# Fitting a nanobody to a cellobiose-specific IIB component

The surface this nanobody covers runs along a helix, through an acidic loop and onto a strand. It belongs to the cellobiose-specific IIB component of a phosphotransferase system (PTS) from Entomoplasmatales. All structures and binding effects here come from computation, not measurement.

Target sequence: MKKILLCCSAGFSTSVLVEKMYNWFDDNDIDVRLEAVPLAQVKSIVTEWDMVLIAPQMAYAINEIKALTDKPVAAIPAAIYQNGSGKEVAELAMSLYK

Starting nanobody: QVQLQESGGGLVQAGGSLRLSCTASGRTFSTPPMGWFRQAPGKDREFVAAINSKGSKTDNAGSVKGRFTISRDNAKNTVYLQMNSLKPEDTAVYYCAALEGTLKGFRRYADYWGQGTQVTVSS

This is the structural model for those sequences.
Amino acid sequence: MKKILLCCSAGFSTSVLVEKMYNWFDDNDIDVRLEAVPLAQVKSIVTEWDMVLIAPQMAYAINEIKALTDKPVAAIPAAIYQNGSGKEVAELAMSLYK
Amino acid sequence: QVQLQESGGGLVQAGGSLRLSCTASGRTFSTPPMGWFRQAPGKDREFVAAINSKGSKTDNAGSVKGRFTISRDNAKNTVYLQMNSLKPEDTAVYYCAALEGTLKGFRRYADYWGQGTQVTVSS
């Protein structure tokens, strides 16, 4: 099971994106767990996760987050995040996972 | 914060059919994968069937494959288990479950559980 953490901005729901990502992972028989959390919560839980994807609004925090884990950390391109493209975000995650 | 309520259990003769329903309430912003587990007297709870968020994929335990069909109606926040060709060994309490995760996760765990509905299959 792959555990993917999504660092997102406060006050914006990512539940639709997460649902679309789960649908893509299920369509491709990939077993994952996703959680979307604000930056403040990332510090307390990141060691339990296999990678971190960062919402584009939070891209300024990428180096801070990279300092907290040896796992992959990447910012999500604004175009695919704004469109809510669960497929493209899930494909990004899989491209980072080795 | 998801509440699950099962219905449709009862007594049925071997070879008969029942349809279980489970309605989810609480969080309205997501449509999680949902599934069914069962627990017979003196045995561990076992996976029966699960369905993904959009209803496009299902997973069934080998013991019920071909006899049970899981489906869902997301407009009603309801998942169904159609149980055909019932056998006495299908006698159990059936629990609805929901998982914040992918469909394959149901083989290992679920995050939310209903209170259960009794299914009794007489020979």

Residues are numbered sequentially along each chain, not by an antibody scheme. At the start, the binder's CDR2 loop meets the helix around target Asp26 and Asp27, while CDR3 reaches from target Tyr22 past Asp29 to the strand at Val32 and Arg33. Each candidate is made from the best design so far, called the reference, and compared with it.

## K57N and Y109S

Are K57N and Y109S together neutral as far as predicted binding goes?

Result: Yes, about neutral, and neither is kept. In CDR2, Lys57 forms a salt bridge with target Asp29 and hydrogen-bonds to the backbone of Asp26 and Asp27, whereas the shorter, uncharged Asn57 only grazes Asp29. In CDR3, Ser109 gives up the tyrosine's hydrogen bond to target Arg33. The contacts do not explain why these losses cost so little.

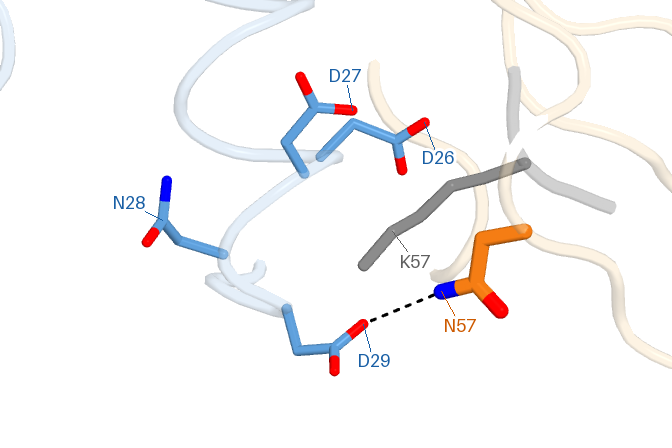
K57N beside target Asp26, Asp27 and Asp29, with the old side chain gray, the new one orange and target residues blue. Only one of the repeated predictions is pictured each time, with dashes for its possible hydrogen bonds; the text goes by what most predictions agree on, which may be fewer bonds.

## F29Y and S30I

Do F29Y and S30I bring about stronger predicted binding than the reference's?

Result: Yes, and the pair forms the new reference. Both CDR1 positions start with only glancing contact to the helix. Tyr29 now rests against target Ser15, Val18 and Ala36 and hydrogen-bonds to the Ser15 backbone, while Ile30 lies across target Val18, Glu19 and Tyr22. Covering this partly hydrophobic face probably helps, though the credit cannot be divided.

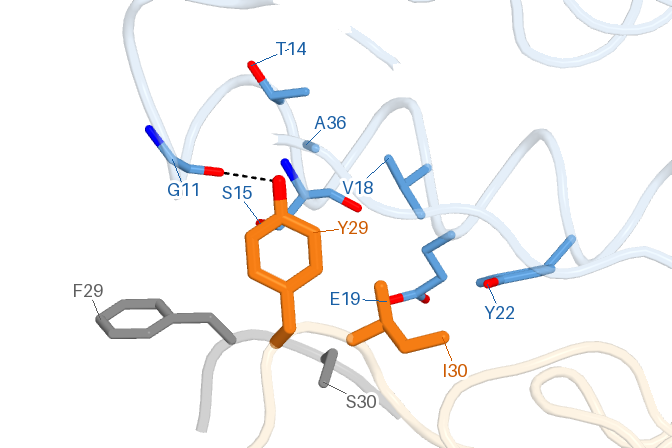
F29Y and S30I near target Ser15, Val18, Glu19 and Tyr22, with the old binder laid onto the new pose.

## E100R

Quick check on E100R: predicted gain, loss, or wash?

Result: Loss, so Glu100 stays. This CDR3 position keeps its backbone hydrogen bond to target Arg33, and the arginine adds a salt bridge to Glu35. Elsewhere, binder Thr102 trades a hydrogen bond with target Asp31 for one to the target Ile30 backbone, and binder Lys57 and Arg108 lose some packing. Those shifts may outweigh the new bridge in this setting.

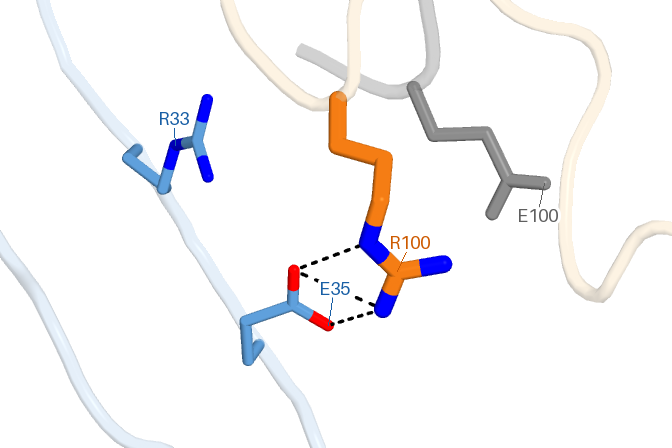
E100R beside target Arg33 and Glu35.

## S53V and G101F

Is combining S53V with G101F expected to leave binding unchanged?

Result: No, it is highly detrimental, and both are dropped. Ser53 in CDR2 brushes target Glu19 and Asn23, and Gly101 in CDR3 brushes Tyr22 and Val32. The candidate has no reliable modelled placement. A phenyl ring may not fit where glycine sits, but the valine could also be responsible.

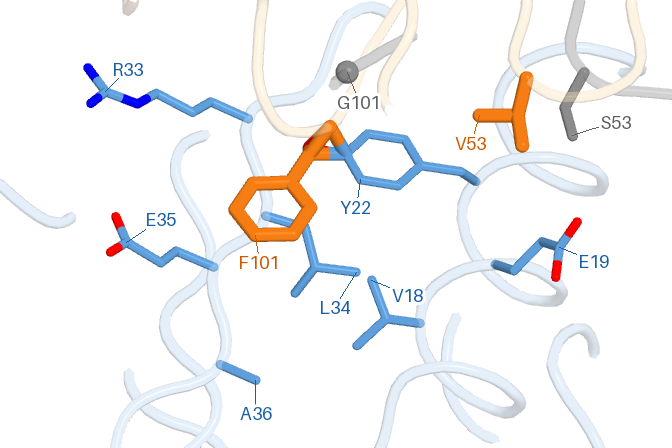
G101F and S53V near target Glu19, Tyr22, Arg33 and Glu35.

## K57R and T102K

Do K57R and T102K strengthen predicted binding?

Result: No, it weakens sharply, and the reference stands. Binder Lys57 pairs with target Asp29, while Thr102 in CDR3 nestles among target Tyr22, Asp26 and Val32. No dependable binding arrangement emerges afterward. Arginine preserves the charge at 57, so a long lysine in threonine's snug site is the likelier, though unproven, cause.

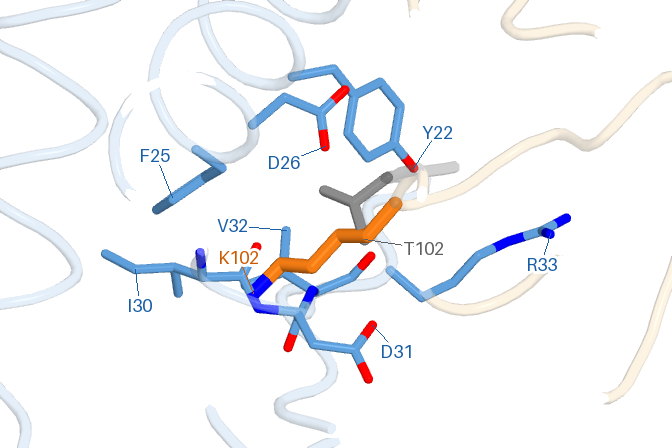
T102K among target Tyr22, Phe25, Asp26 and Val32, with the candidate laid onto the earlier design's pose.

## T102F and K104H

T102F with K104H: a computed gain, loss, or wash?

Result: A large loss, and neither is kept. Binder Thr102 hydrogen-bonds to target Asp31 and the Val32 backbone, and Lys104 lies along Asp29 and Asp31. How the candidate would dock is uncertain. Phenylalanine adds bulk and removes a hydroxyl, while histidine gives up most of the positive charge facing the acidic loop. Either could matter.

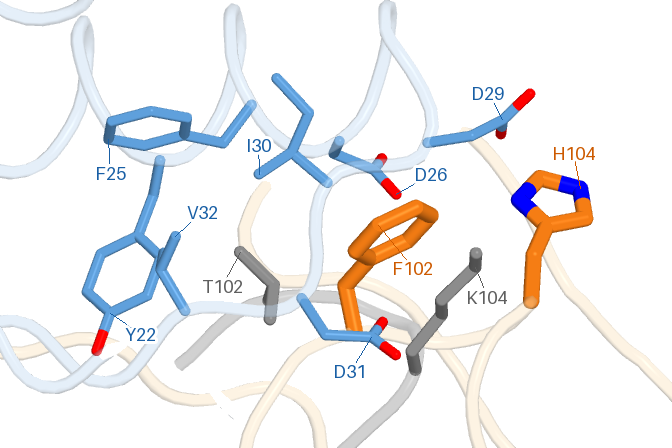
T102F and K104H near target Tyr22, Asp29, Asp31 and Val32.

## S53R

Is S53R a neutral change for predicted binding?

Result: No, it is beneficial, and it joins the reference. Where serine hardly reaches the helix, Arg53 leans against target Tyr22. Arginine's long chain and flat charged tip suit an aromatic neighbor on an acidic surface, which may explain the gain. CDR3 also adjusts, with Thr102 and Lys104 engaging target Ile30 as Thr102 lets go of Asp31.

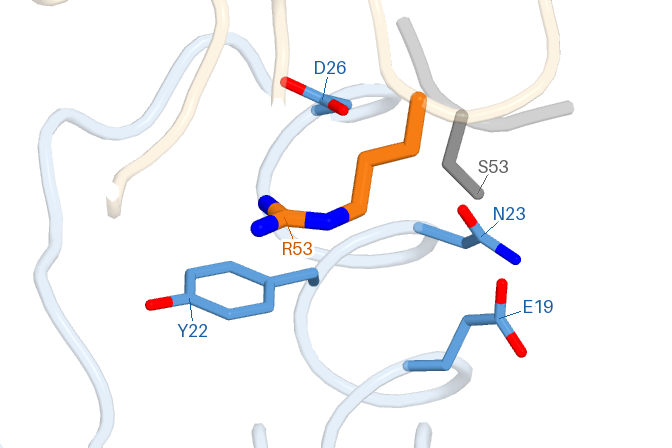
S53R beside target Glu19, Tyr22, Asn23 and Asp26.

## Y29I and T102S

Are Y29I and T102S expected to bind more strongly than the reference?

Result: No, binding weakens, and both are set aside. Binder Tyr29 by now only skims target Ser15, as does Ile29. Ser102 retains threonine's hydrogen bonds to the backbone of target Ile30 and Val32 but no longer presses against Asp26. The missing methyl group is a plausible cause, although this pair cannot establish it.

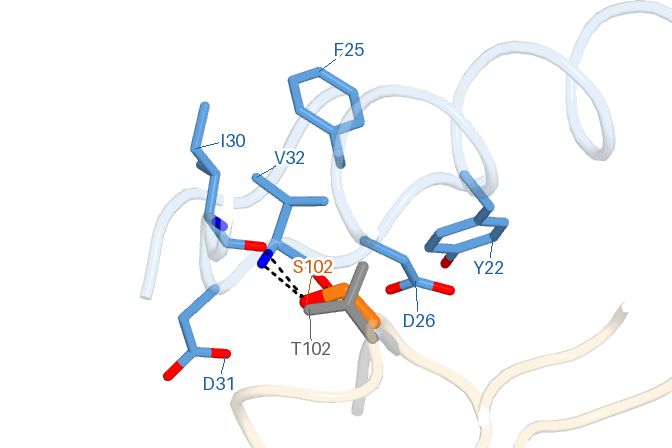
T102S among target Tyr22, Asp26, Ile30 and Val32.

## T102N and L103I

Quick check on T102N with L103I: predicted gain, loss, or wash?

Result: A heavy loss, so neither carries forward. Binder Asn102 contacts target Asp31 in place of Tyr22, Asp26, Ile30 and Val32. Ile103 loses leucine's backbone hydrogen bond to target Asp26, and binder Lys104 slips off Ile30 and Asp31. The middle of CDR3 appears to be unseated.

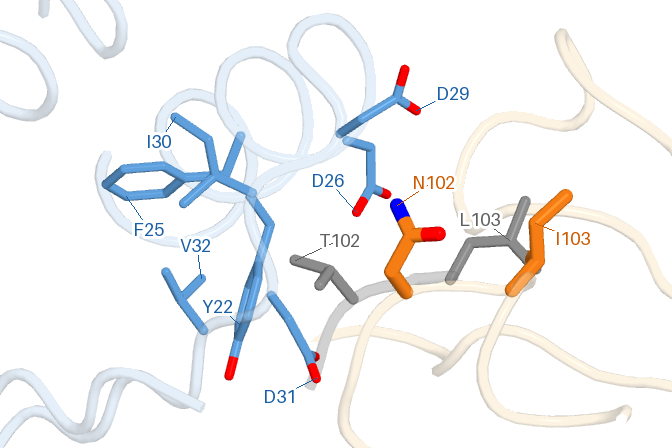
T102N and L103I near target Tyr22, Asp26, Asp31 and Val32.

## L103Y and D111E

Are L103Y and D111E neutral in their modelled effect on binding?

Result: No, they are detrimental and are discarded. In CDR3, Tyr103 keeps the backbone bond to target Asp26, rests against that residue and adds a hydrogen bond to Asp29. Glu111 preserves aspartate's salt bridge to target Arg33. Binder Lys104, however, loses its packing against target Ile30 and Asp31, which may offset the added contacts.

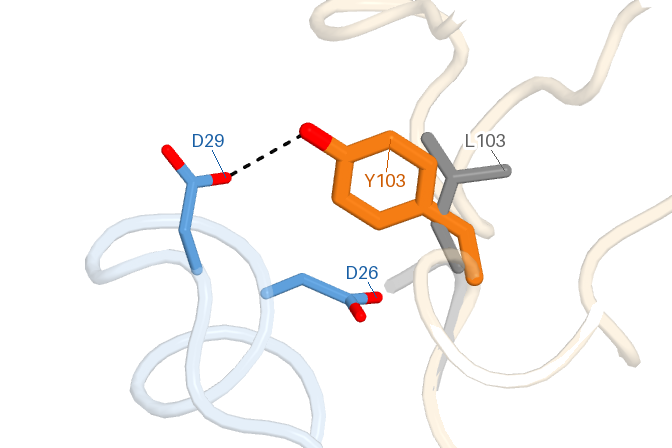
L103Y beside target Asp26 and Asp29.

## L103D and D111H

Do L103D and D111H bring about stronger predicted binding?

Result: No, it becomes far weaker, and the reference is unchanged. Binder Leu103 bonds through its backbone to target Asp26, and Asp111 pairs with Arg33; the candidate yields no trustworthy complex. Asp103 would put a negative charge beside an acidic patch, and His111 would remove the partner charge for Arg33, so both are plausible liabilities.

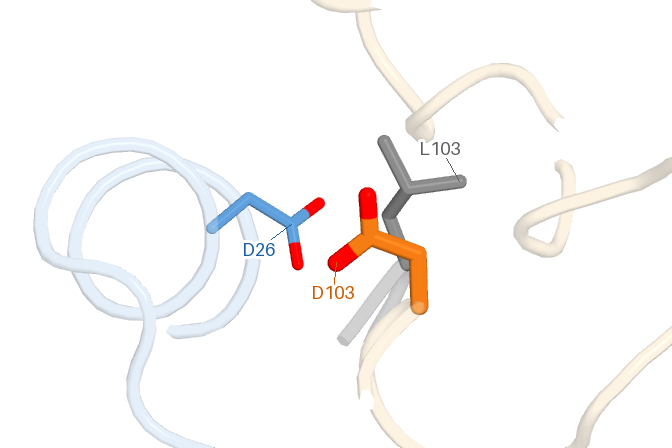
L103D beside target Asp26.

## K54R and E100R

K54R plus E100R: an expected gain, loss, or wash?

Result: Gain, and both enter the reference. In CDR2, Lys54 simply rests against target Asn23, whereas Arg54 also hydrogen-bonds to it and forms a salt bridge with Asp27. Binder Arg100 keeps the backbone bond to target Arg33 and bridges to Glu35, despite the like charge of Arg33 nearby. E100R alone was unfavorable before S53R, so the benefit may come from Arg54 or from the changed surroundings.

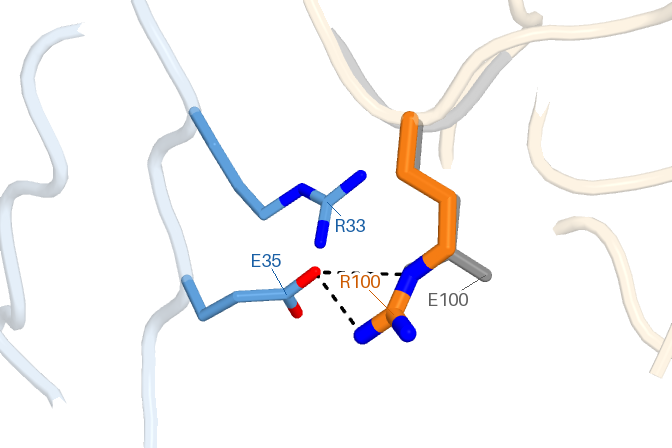
E100R between target Arg33 and Glu35.

## L99G

Is L99G neutral as far as computed binding goes?

Result: Yes, roughly neutral, and Leu99 stays. This CDR3 leucine makes only marginal contact with target Arg33, and glycine has no lasting contact. Binder Arg100 moves its backbone bond from target Arg33 to Tyr22, among other small exchanges. The leucine side chain seems to contribute little directly.

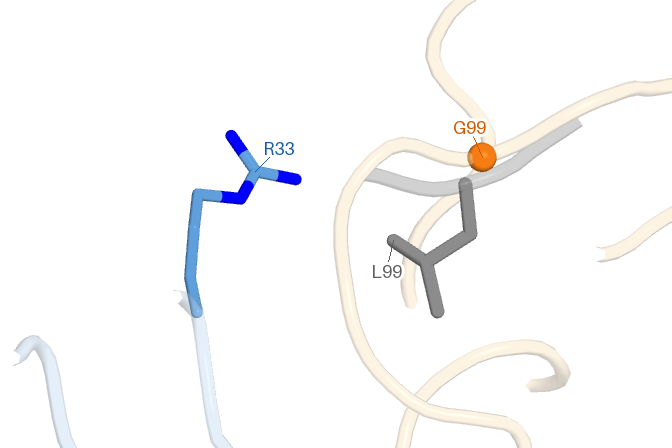
L99G near target Arg33.

## Y29F and L99G

Do Y29F and L99G improve on the reference's predicted binding?

Result: No; binding about matches it, and neither is adopted. Binder Phe29 settles against target Thr14, Ser15 and Val18, where tyrosine only brushes Ser15, and Gly99 again loses the faint contact with Arg33. Since L99G alone is also neutral, the tyrosine hydroxyl looks dispensable.

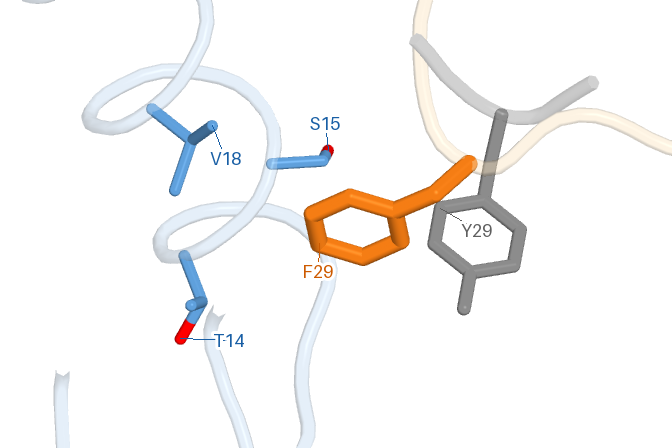
Y29F beside target Thr14, Ser15 and Val18.

## T102S

Quick check on T102S alone: predicted gain, loss, or wash?

Result: Loss, so Thr102 remains. The binder's threonine fits against target Tyr22, Phe25 and Asp26. Serine still hydrogen-bonds to the backbone of target Ile30 and Val32, but its packing shrinks to Tyr22. With no other substitution present, this suggests that the methyl group helps fill the site.

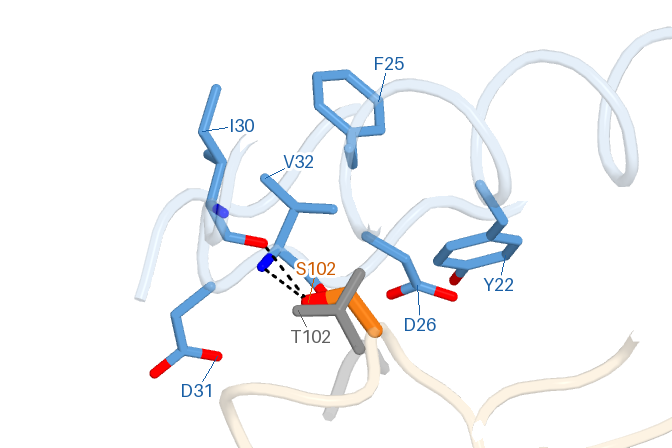
T102S among target Tyr22, Phe25, Asp26 and Val32.

## R100G and G105H

Are R100G and G105H predicted to be neutral for binding?

Result: No, they are severely detrimental, and both are dropped. Binder Arg100 engages target Arg33 and Glu35, while Gly105 lies lightly by Asp31. The candidate cannot be placed with confidence. Removing one side chain forfeits a salt bridge, and adding the other may distort CDR3, but their effects are not separated.

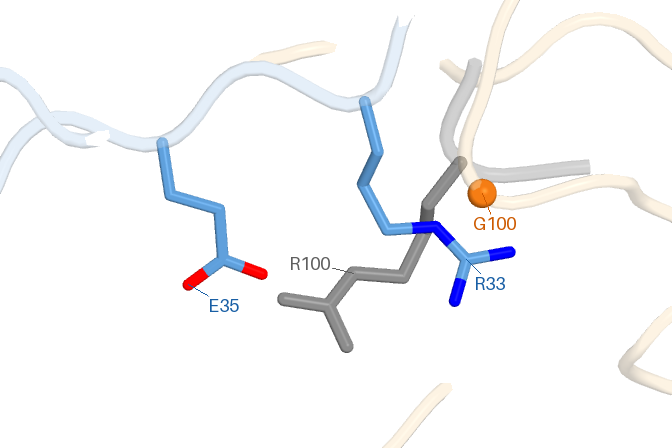
R100G beside target Arg33 and Glu35.

## The resulting design

The best design overall carries F29Y, S30I, S53R, K54R and E100R. It is predicted to bind far better than the starting nanobody, with a confidently modelled interface.

Final sequence: QVQLQESGGGLVQAGGSLRLSCTASGRTYITPPMGWFRQAPGKDREFVAAINRRGSKTDNAGSVKGRFTISRDNAKNTVYLQMNSLKPEDTAVYYCAALRGTLKGFRRYADYWGQGTQVTVSS

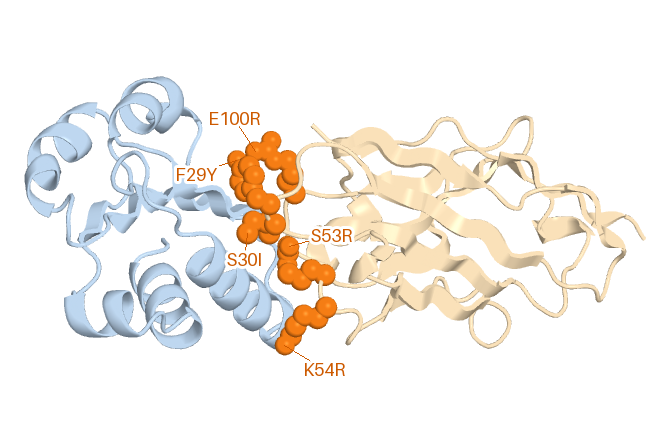
The whole final complex, with the target pale blue, the binder pale orange and the side chains that differ from the start as orange spheres.

## What this target wants from a binder

The predictions favor threonine at binder position 102, where it fits against target Tyr22, Phe25 and Asp26 and hydrogen-bonds to the backbone of Ile30 and Val32. Every candidate that replaces it fares worse, even with serine alone.

Along the helix, they favor hydrophobic Ile30 on the binder over target Val18 and Tyr22, accompanied by either tyrosine or phenylalanine at 29, and Arg53 against Tyr22. The acidic patch suits positive side chains: binder Arg54 meets target Asp27, and Lys104 and Arg108 meet Asp31. Binder Lys57 pairs with target Asp29 but appears less essential, as do Leu99 and Tyr109. On the strand, binder Asp111 complements target Arg33, while Arg100 reaches Glu35 but is favored only in combination.

The predictions argue against bulk at binder Gly101 or Gly105, replacing Leu103, and losing the charge at 104 or 111, though each warning rests on paired substitutions. They favor keeping the middle of CDR3 seated over adding contacts that disturb it.